# A nanobody against tRNA-intron lyase

The target is tRNA-intron lyase from Nitrososphaerota. Every structure and binding outcome here is computed rather than measured.

Target sequence: MVRDTSNSSSISLWLEWRVVEDMAEPYSKMIEAEFSNGIVKTVSNDLSREYLRKGFGVEEGEFIVYSPIEALYLVEMKKMIVRDHENKELRFNDLLTIFSKINQNIWKEYIVYRDLRKRNYVVKDGFSSELRFRIFDRGEFSEKPAKYLLAIVYEGRNAPIRKIVEWLEICKNMKKELVLAVVDRRNEVVYYTVKMVDLKP

Starting nanobody: QVQLQESGGGLVQPGGSLRLSCAASGSIDYFNFMGWYRQVPGKERELVATITSKGKSTFADSARGRFTISRGNAKNTVYLQMNNLKPEDTAVYYCWSHDAAIFDRDTWGQGTQVTVSS

Computed backbone of the complex, before any changes:
């Protein structure tokens, strides 16, 4: 519908229309989450459910709850704003500081998480601090179970063979493949699949 | 939908024993992988023990040798026998069930408190 723009008020009308549309679009694309008692959550609505379908968060009643690592990622990607109970914005570094008090390895875990997300894998929490992540193959979230369990190994630290064997047993029981993410001193990540080979005569 | 109900928590002296029970109700997937987690306030949940539908078990290092895990009749109940309890075992213990089938779904109980102190 075209409004008459032949007078001076016509220009003002166009500006008002465009401003309203611009404000609505940017605002509607960010999840507004609350941080309280160590938990990041938001109301289940169209936007937060869109990200739920992309593997961010877990639905709990009327809310969607995010892991610390999911919250860090969404905030860094400018897809989420987190506010505390006093309505003060918590930025990436604020959240990282808060979460590092609970989990001293959170930054290295985040590096791995972010790298996997950049590669378009859906990543959820794993089964322990050692089997840190479960990873869905591309396009398989909501269609198939997670394909991989991922353990993080830091370059220069020992990973006893007994631990790798234990991780392989857990992966076998859960019908998942074991991936080792090796994080070097420069925070670069290299991934290895690990399988037990049965070399019988 | 599986629902999990824990019982058996309580107060016990160091060196004592407790037996936790977890009853599963609703639809039970034949491939469920079950177990126990625990959480100390201010820390993340940690895995304690797991058991497969066929009865094979694994344990966290902190529980190995002191705890055992078993399944009851009809495989809808899981038990955690905790022996030689230490103050550092004080935590809320959560029953957990994993369904690796269609959606890789985890189900949690409400938790039962275990306190080890004099």
């Amino acid at each position: 519908m075209v409004r008459d723009t032949s007078n001076s008020s016509s220009i003002s009308l166009w500006l008002e229309w465009r401003v309203v549309e611009d404000m609505a679009e940017p605002y509607s694309k960010m999840i507004e989450a609350e941080f309280s008692n160590g938990i990041v959550k938001t109301v289940s609505n169209d936007l937060s459910r869109e990200y739920l379908r992309k593997g961010f968060g877990v639905e709990e009643g009327e809310f969607i709850v995010y892991s610390p690592i999911e919250a860090l990622y969404l905030v860094e990607m400018k897809k989420m704003i987190v506010r505390d109970h006093e309505n003060k914005e918590l930025r990436f570094n604020d959240l990282l500081t808060i979460f590092s008090k609970i989990n001293q390895n959170i930054w290295k875990e985040y590096i791995v998480y972010r790298d996997l997300r950049k590669r378009n894998y859906v990543v959820k929490d794993g089964f322990s601090s050692e089997l840190r992540f479960r990873i869905f193959d591309r396009g398989e979230f909501s269609e198939k179970p997670a394909k991989y369990l991922l353990a993080i190994v830091y370059e220069g630290r020992n990973a006893p063979i007994r631990k790798i064997v234990e991780w392989l047993e857990i992966c076998k029981n859960m019908k998942k493949e074991l991936v080792l993410a090796v994080v070097d001193r420069r925070n670069e990540v290299v991934y290895y699949t690990v399988k037990m080979v049965d070399l019988k005569p | 939908q599986v629902q999990l109900q824990e019982s058996g928590g309580g107060l016990v002296q160091p060196g004592g024993s407790l037996r936790l029970s977890c009853a599963a109700s609703g639809s039970i997937d034949y491939f469920n992988f079950m177990g126990w987690y625990r959480q100390v306030p201010g820390k993340e949940r940690e895995l304690v023990a797991t058991i497969t539908s066929k009865g094979k078990s694994t344990f966290a290092d902190s529980a190995r040798g002191r705890f055992t895990i078993s399944r009851g009749n009809a495989k809808n109940t899981v038990y955690l026998q905790m022996n030689n309890l230490k103050p550092e075992d004080t935590a809320v213990y959560y029953c957990w069930s994993h369904d690796a089938a269609i959606f890789d779904r985890d189900t949690w109980g409400q938790g039962t408190q275990v306190t080890v102190s004099s």

Numbering runs sequentially along each chain, not by an antibody scheme.

In the starting design, the binder's CDR1, CDR2 and nearby framework lie against a target helix running from Arg162 to Met174. The binder's Tyr37, Trp96 and His98 gather around target Phe127, while Asp104 and Asp106 in CDR3 pair with target Lys176 and Arg134, respectively. Each step alters the incumbent, the best design so far.

## CDR3 and CDR1

Problem 1. Can you tell me whether I102T, D104L and D106T together improve or worsen predicted binding?

Solution. They worsen it greatly, and the starting design remains the incumbent. The binder's Ile102 only grazes the target, but Asp104 and Asp106 form salt bridges that leucine and threonine cannot. The variant has no reliable modelled placement. Lost charge is a plausible cause, though the substitutions cannot be separated here.

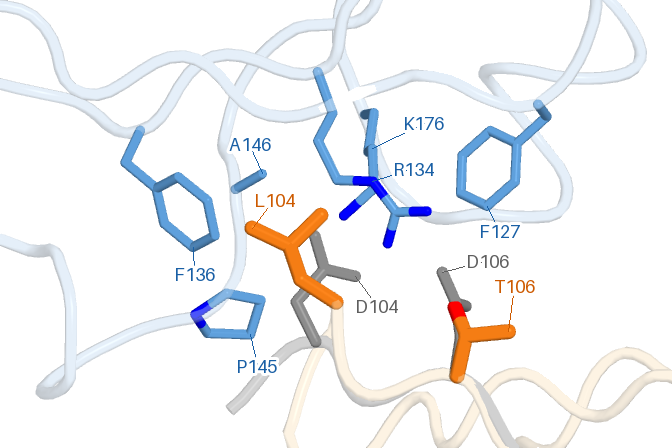
D104L and D106T laid onto the earlier pose near target Arg134 and Lys176, with old side chains gray, new ones orange and target residues blue. These views use one predicted model apiece and draw its polar contacts as dashes; a bond that most other predictions lack is treated as absent in the text.

Problem 2. Say whether F33D with D104Y raises predicted binding.

Solution. It doesn't; it lowers it sharply, and both are dropped. The binder's Phe33 rests on target Asn173 and Met174, and Asp104 pairs with target Lys176. This variant gives up an aromatic surface at one site and a charge at the other, and no dependable pose emerges. Either change could be responsible.

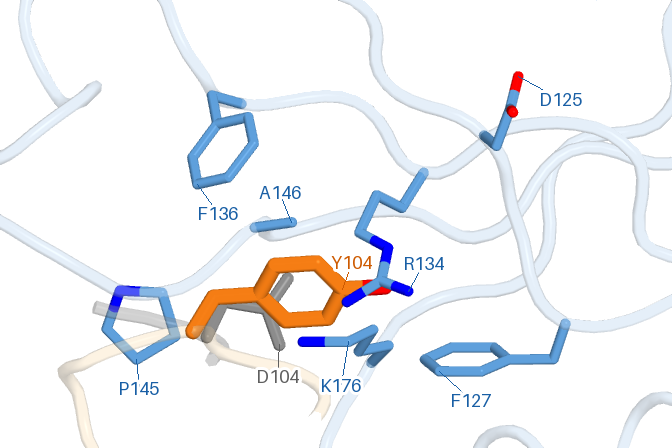
D104Y laid onto the earlier pose, near target Arg134, Pro145, Ala146 and Lys176.

Problem 3. What's the verdict on H98L?

Solution. Neutral. Predicted binding is about unchanged, so the incumbent stays. Leucine lies against target Phe127 as histidine does. Elsewhere, binder Glu44 gains a hydrogen bond to target Asn103 and binder Thr50 meets target Met174, while binder Leu47 and Lys56 lose their contacts with target Ser128 and Glu169. Gains and losses may cancel.

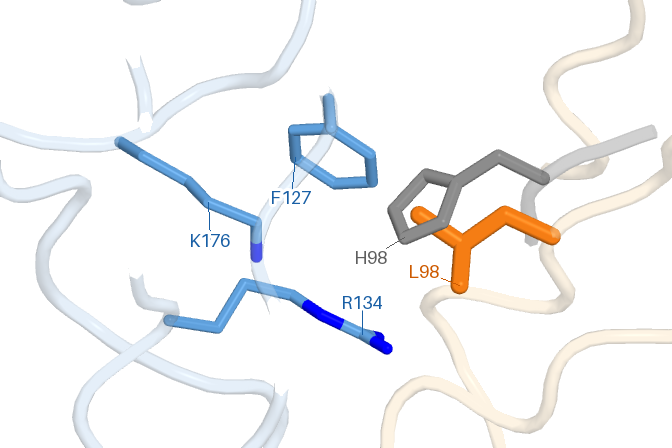
H98L with target Phe127, Arg134 and Lys176.

Problem 4. What verdict would you give A101L with D106E for binding the target?

Solution. Very unfavourable; predicted binding falls steeply, and neither is kept. The binder's Ala101 only brushes target Pro145, whereas Asp106 forms a salt bridge with target Arg134. Glutamate keeps the charge but is one carbon longer, which could spoil the pairing. With no trustworthy pose and a second substitution present, that remains a guess.

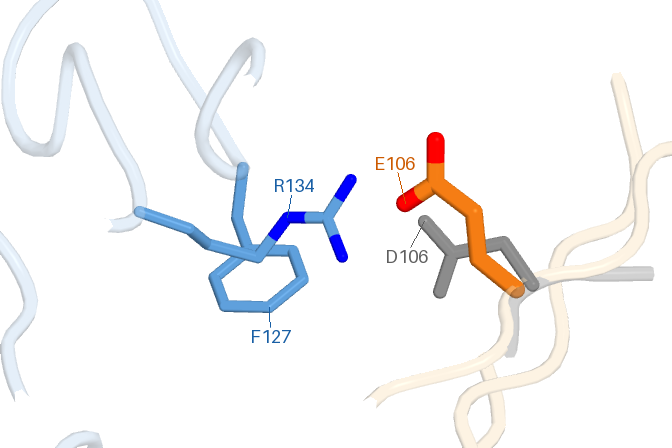
D106E with target Phe127 and Arg134.

Problem 5. Would the F31L, A101L variant be preferred over the incumbent for engaging the target?

Solution. No; neither is predicted to bind better, and the incumbent stands. Binder position 31 loses a faint contact with target Lys175, and Leu101 skims target Pro145 as alanine does. Since A101L is tolerated here, D106E becomes the likelier cause of the loss in step 4.

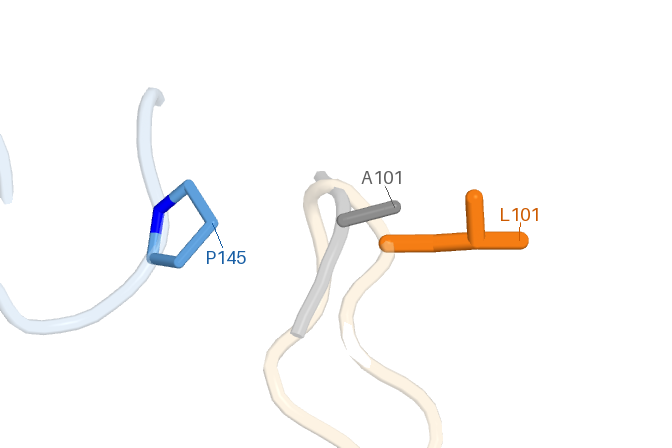
A101L beside target Pro145.

## CDR2 and the CDR3 loop

Problem 6. Does T52N with F103G improve or worsen predicted binding?

Solution. It improves it, and this becomes the incumbent. In CDR2, Asn52 hydrogen-bonds to target Asn173, where threonine only packs. In CDR3, Phe103's contact with target Ser142 gives way to a backbone-to-backbone hydrogen bond between Gly103 and target Lys144. Binder Ile102 settles against target Ser142 and Glu143, although binder Asp104 loses its backbone bond to target Arg134. Glycine may let the loop lie closer, but either substitution could supply the gain.

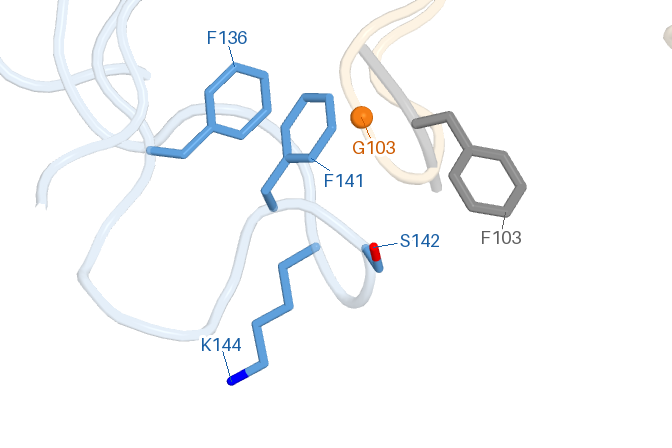
F103G with target Phe136, Phe141, Ser142 and Lys144.

Problem 7. Say whether A101W raises predicted binding.

Solution. It doesn't; it lowers it and is dropped. The binder's tryptophan, like the alanine, scarcely reaches target Pro145. Binder Asp104 regains its backbone bond to target Arg134, but binder Ile102 leaves target Ser142 and Glu143, and binder His98 leaves target Met174. So large a ring probably disturbs the loop without adding useful contact.

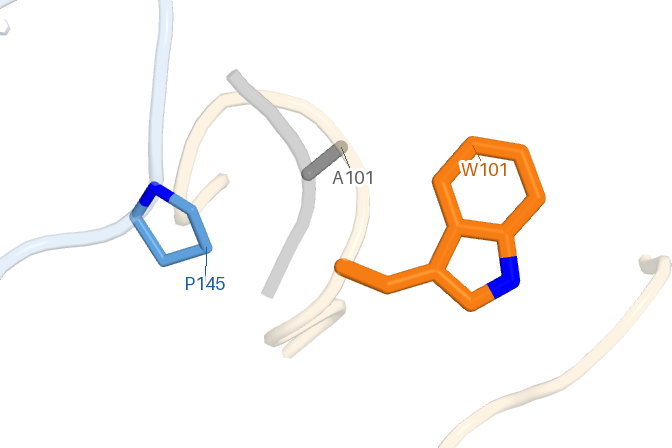
A101W beside target Pro145.

Problem 8. What's the verdict on H98L in the present incumbent?

Solution. Favourable: predicted binding improves, and Leu98 is carried forward. The binder's histidine touches target Phe127 and Met174 and hydrogen-bonds to target Arg134. Leucine keeps only Phe127, while binder Thr50 picks up Met174. A nonpolar side chain may suit the aromatic neighbour, but the contacts do not fully explain the gain. The same substitution is neutral in step 3, so its value appears to depend on T52N, F103G or both.

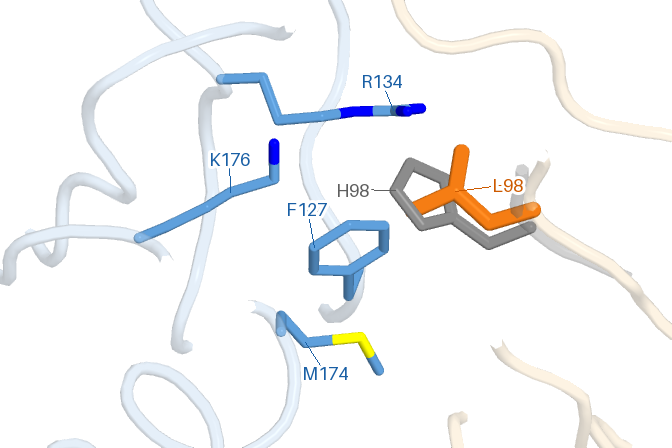
H98L with target Phe127, Arg134, Met174 and Lys176.

Problem 9. What verdict would you give A101G?

Solution. Neutral; predicted binding is flat, and the binder keeps Ala101. Alanine grazes target Glu143, Lys144 and Pro145, and glycine still grazes the latter two. The methyl group seems to contribute little.

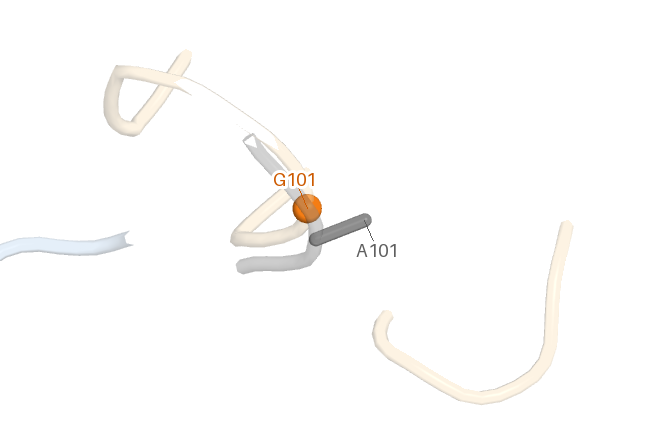
Close-up of A101G, with no target residue near enough to be drawn.

## Around target Asn173 and Lys175

Problem 10. Would the F33N, K54E, T58A variant be preferred over the incumbent?

Solution. Yes, it is predicted to bind better, and all three are kept. Binder Asn33 retains phenylalanine's contact with target Met174 and adds hydrogen bonds to the side chain and backbone of target Asn173. Binder Glu54 forms a salt bridge with target Lys175, where lysine has no lasting partner. Binder Ala58 keeps threonine's contacts with target Glu169 and Ile170 and also meets Asn173.

The binder's Thr50 and Asn52 gain hydrogen bonds to Asn173 too, and its Leu47 reaches Ile170, while its Asp61 loses the salt bridge to target Lys163. A closer polar fit to the helix is a reasonable explanation, but no single substitution can take the credit.

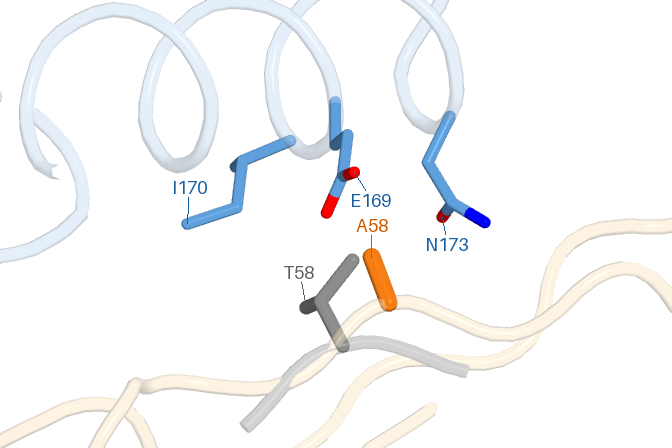
T58A with target Glu169, Ile170 and Asn173.

Problem 11. Can you tell me whether F31I with A100M improves or worsens predicted binding?

Solution. It improves it, giving a new incumbent. Binder position 31 has no persistent target contact before or after. Binder Met100 lies on target Pro145 as alanine does, perhaps offering it more nonpolar surface. Binder Asn32 now packs against and hydrogen-bonds to target Lys175, and binder Glu46 meets target Ser128. However, binder Asn33 and Thr50 each lose a hydrogen bond to target Asn173, and binder Tyr37 loses its bond to target Phe127's backbone. These mixed changes do not reveal which substitution helps.

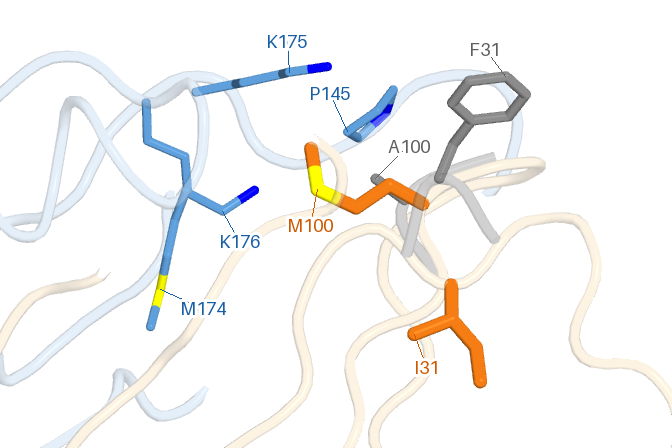
A100M and F31I with target Pro145, Met174, Lys175 and Lys176.

Problem 12. Say whether N32D with S57T raises predicted binding.

Solution. It doesn't; the prediction is flat, and neither is kept. Aspartate might seem a natural partner for target Lys175, yet binder Asp32 loses the contacts asparagine makes there. Binder Thr57 brushes target Asn173 as serine does, and binder Asn33 slips off target Met174. These lost contacts appear dispensable.

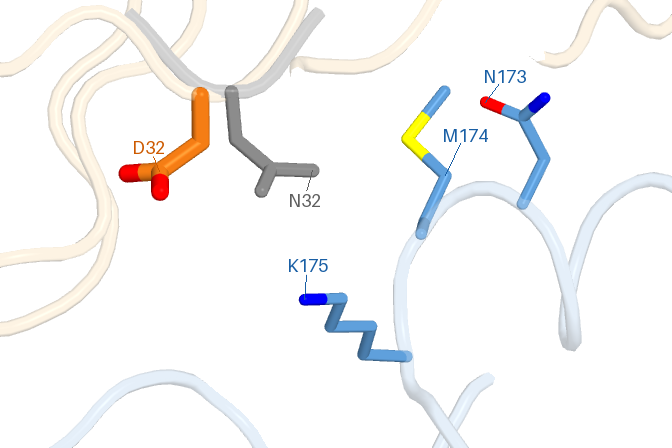
N32D with target Asn173, Met174 and Lys175.

Problem 13. What's the verdict on S57T with A101S?

Solution. Neutral. Predicted binding is much the same, so the incumbent stays. Before and after, binder positions 57 and 101 only skim target Asn173 and Glu143, respectively. Binder Asn33 again leaves target Met174. Small changes at such marginal sites seem to matter little.

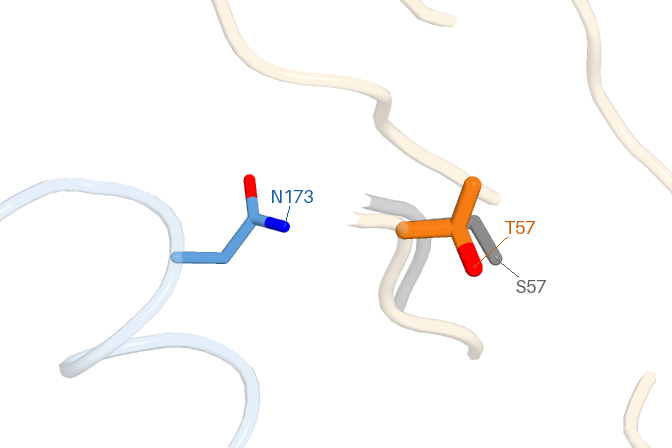
S57T beside target Asn173.

## The CDR3 contact patch and the helix face

Problem 14. What verdict would you give D104L alone?

Solution. Strongly unfavourable; predicted binding drops far, and the aspartate stays. In the incumbent, binder Asp104 forms salt bridges with target Arg134 and Lys176, hydrogen-bonds to the backbone of target Ala146, and rests against target Phe136 and Pro145. Leucine is similar in shape but lacks the carboxylate, and the variant finds no reliable pose. This isolates position 104 and suggests that its charge and hydrogen bonding anchor the loop, consistent with steps 1 and 2.

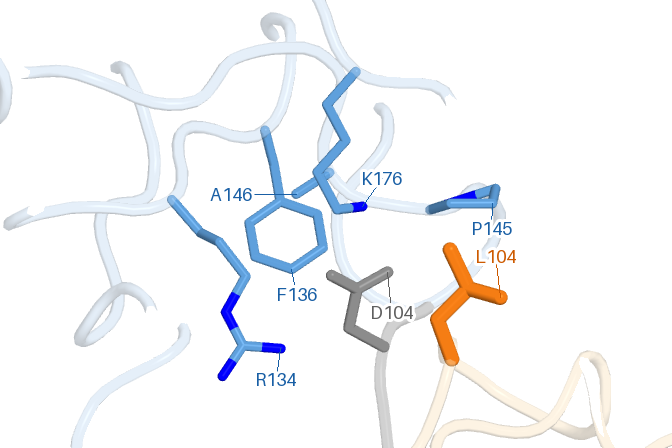
D104L laid onto the earlier pose, among target Arg134, Phe136, Pro145, Ala146 and Lys176.

Problem 15. Would the N33Q, S57Y variant be preferred over the incumbent?

Solution. No, the incumbent is predicted to bind better and stays. Binder Gln33 still touches target Met174, but bonds to the backbone of target Asn173 instead of its side chain. Binder Tyr57 turns serine's faint contact with Asn173 into a hydrogen bond through its own backbone. Binder Tyr37 regains its bond to target Phe127, while binder Asn32 and Glu46 lose target Lys175 and Ser128. Either larger side chain may shift the fit.

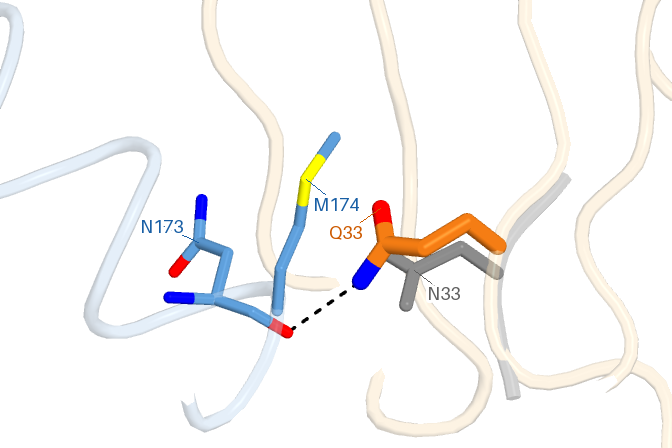
N33Q with target Asn173 and Met174.

Problem 16. Does A101S alone improve or worsen predicted binding?

Solution. Neither; it looks neutral and is not kept. The binder's serine grazes target Glu143 just as alanine does. Binder Asn32 and Asn33 lose their contacts with target Lys175 and Met174, respectively, again without evident cost.

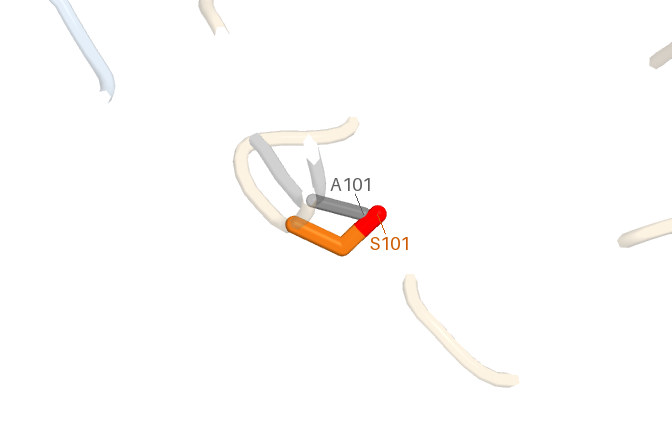
Close-up of A101S, with no target residue near enough to be drawn.

Problem 17. Say whether N33H with T50E raises predicted binding.

Solution. It doesn't; it lowers it greatly, and both are discarded. Binder His33 lies against target Asn173 and Met174 without asparagine's hydrogen bond. Binder position 50 moves from target Met174 to target Ile170, placing a charge against a nonpolar side chain. Binder Asn32 and Glu46 also lose target Lys175 and Ser128. Burying glutamate could be costly, but the histidine may contribute too.

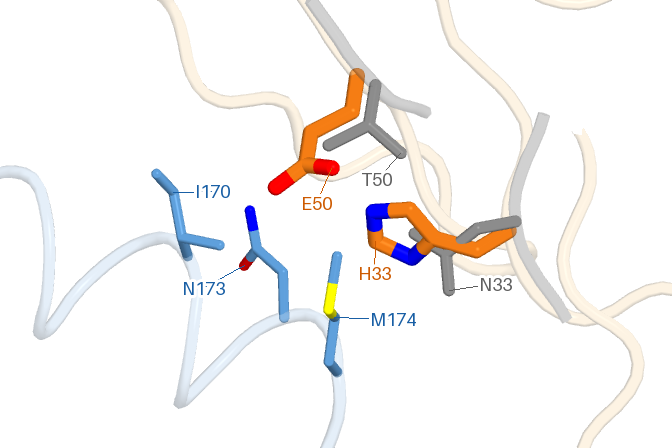
N33H and T50E with target Ile170, Asn173 and Met174.

## What this target wants

The best design is the incumbent from step 11, carrying F31I, F33N, T52N, K54E, T58A, H98L, A100M and F103G. It is predicted to bind far better than the start, with a confidently modelled interface.

Final nanobody: QVQLQESGGGLVQPGGSLRLSCAASGSIDYINNMGWYRQVPGKERELVATINSEGKSAFADSARGRFTISRGNAKNTVYLQMNNLKPEDTAVYYCWSLDMAIGDRDTWGQGTQVTVSS

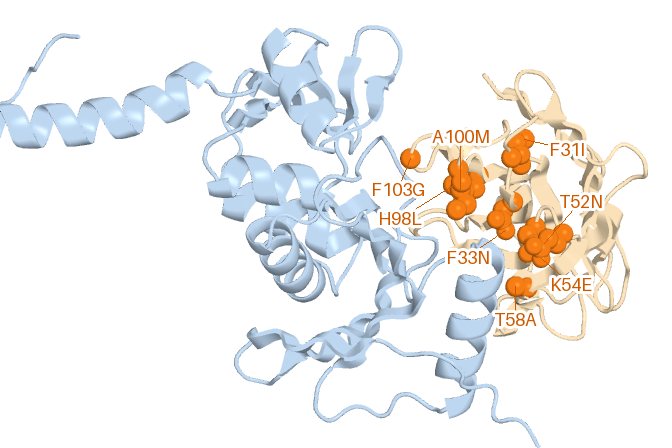
The whole final complex, with the target pale blue, the binder pale orange and side chains that differ from the start as orange spheres.

The predictions favour aspartate at binder position 104, between target Arg134 and Lys176, and, on less direct evidence, at 106 beside Arg134. They favour nonpolar cover for target Phe127 from binder Tyr37, Leu47, Trp96 and Leu98, although only position 98 is varied here.

Along the target helix, they favour compact, uncharged binder residues: Asn33 and Asn52 to hydrogen-bond with Asn173, Thr50 against Met174, and Ala58 against Ile170. Binder Asp61 and Arg64 pair with target Arg162 and Glu169. In CDR3, Gly103 and Met100, the latter on target Pro145, belong to improved combinations, though neither is tested alone. Glu54 does too, but its salt bridge is absent from the final interface.

The predictions argue against removing the charge at binder position 104 or putting tryptophan at 101, where smaller substitutions make little difference. More tentatively, because they come paired with other changes, they disfavour glutamate at 106 or 50, glutamine or histidine at 33, and tyrosine at 57.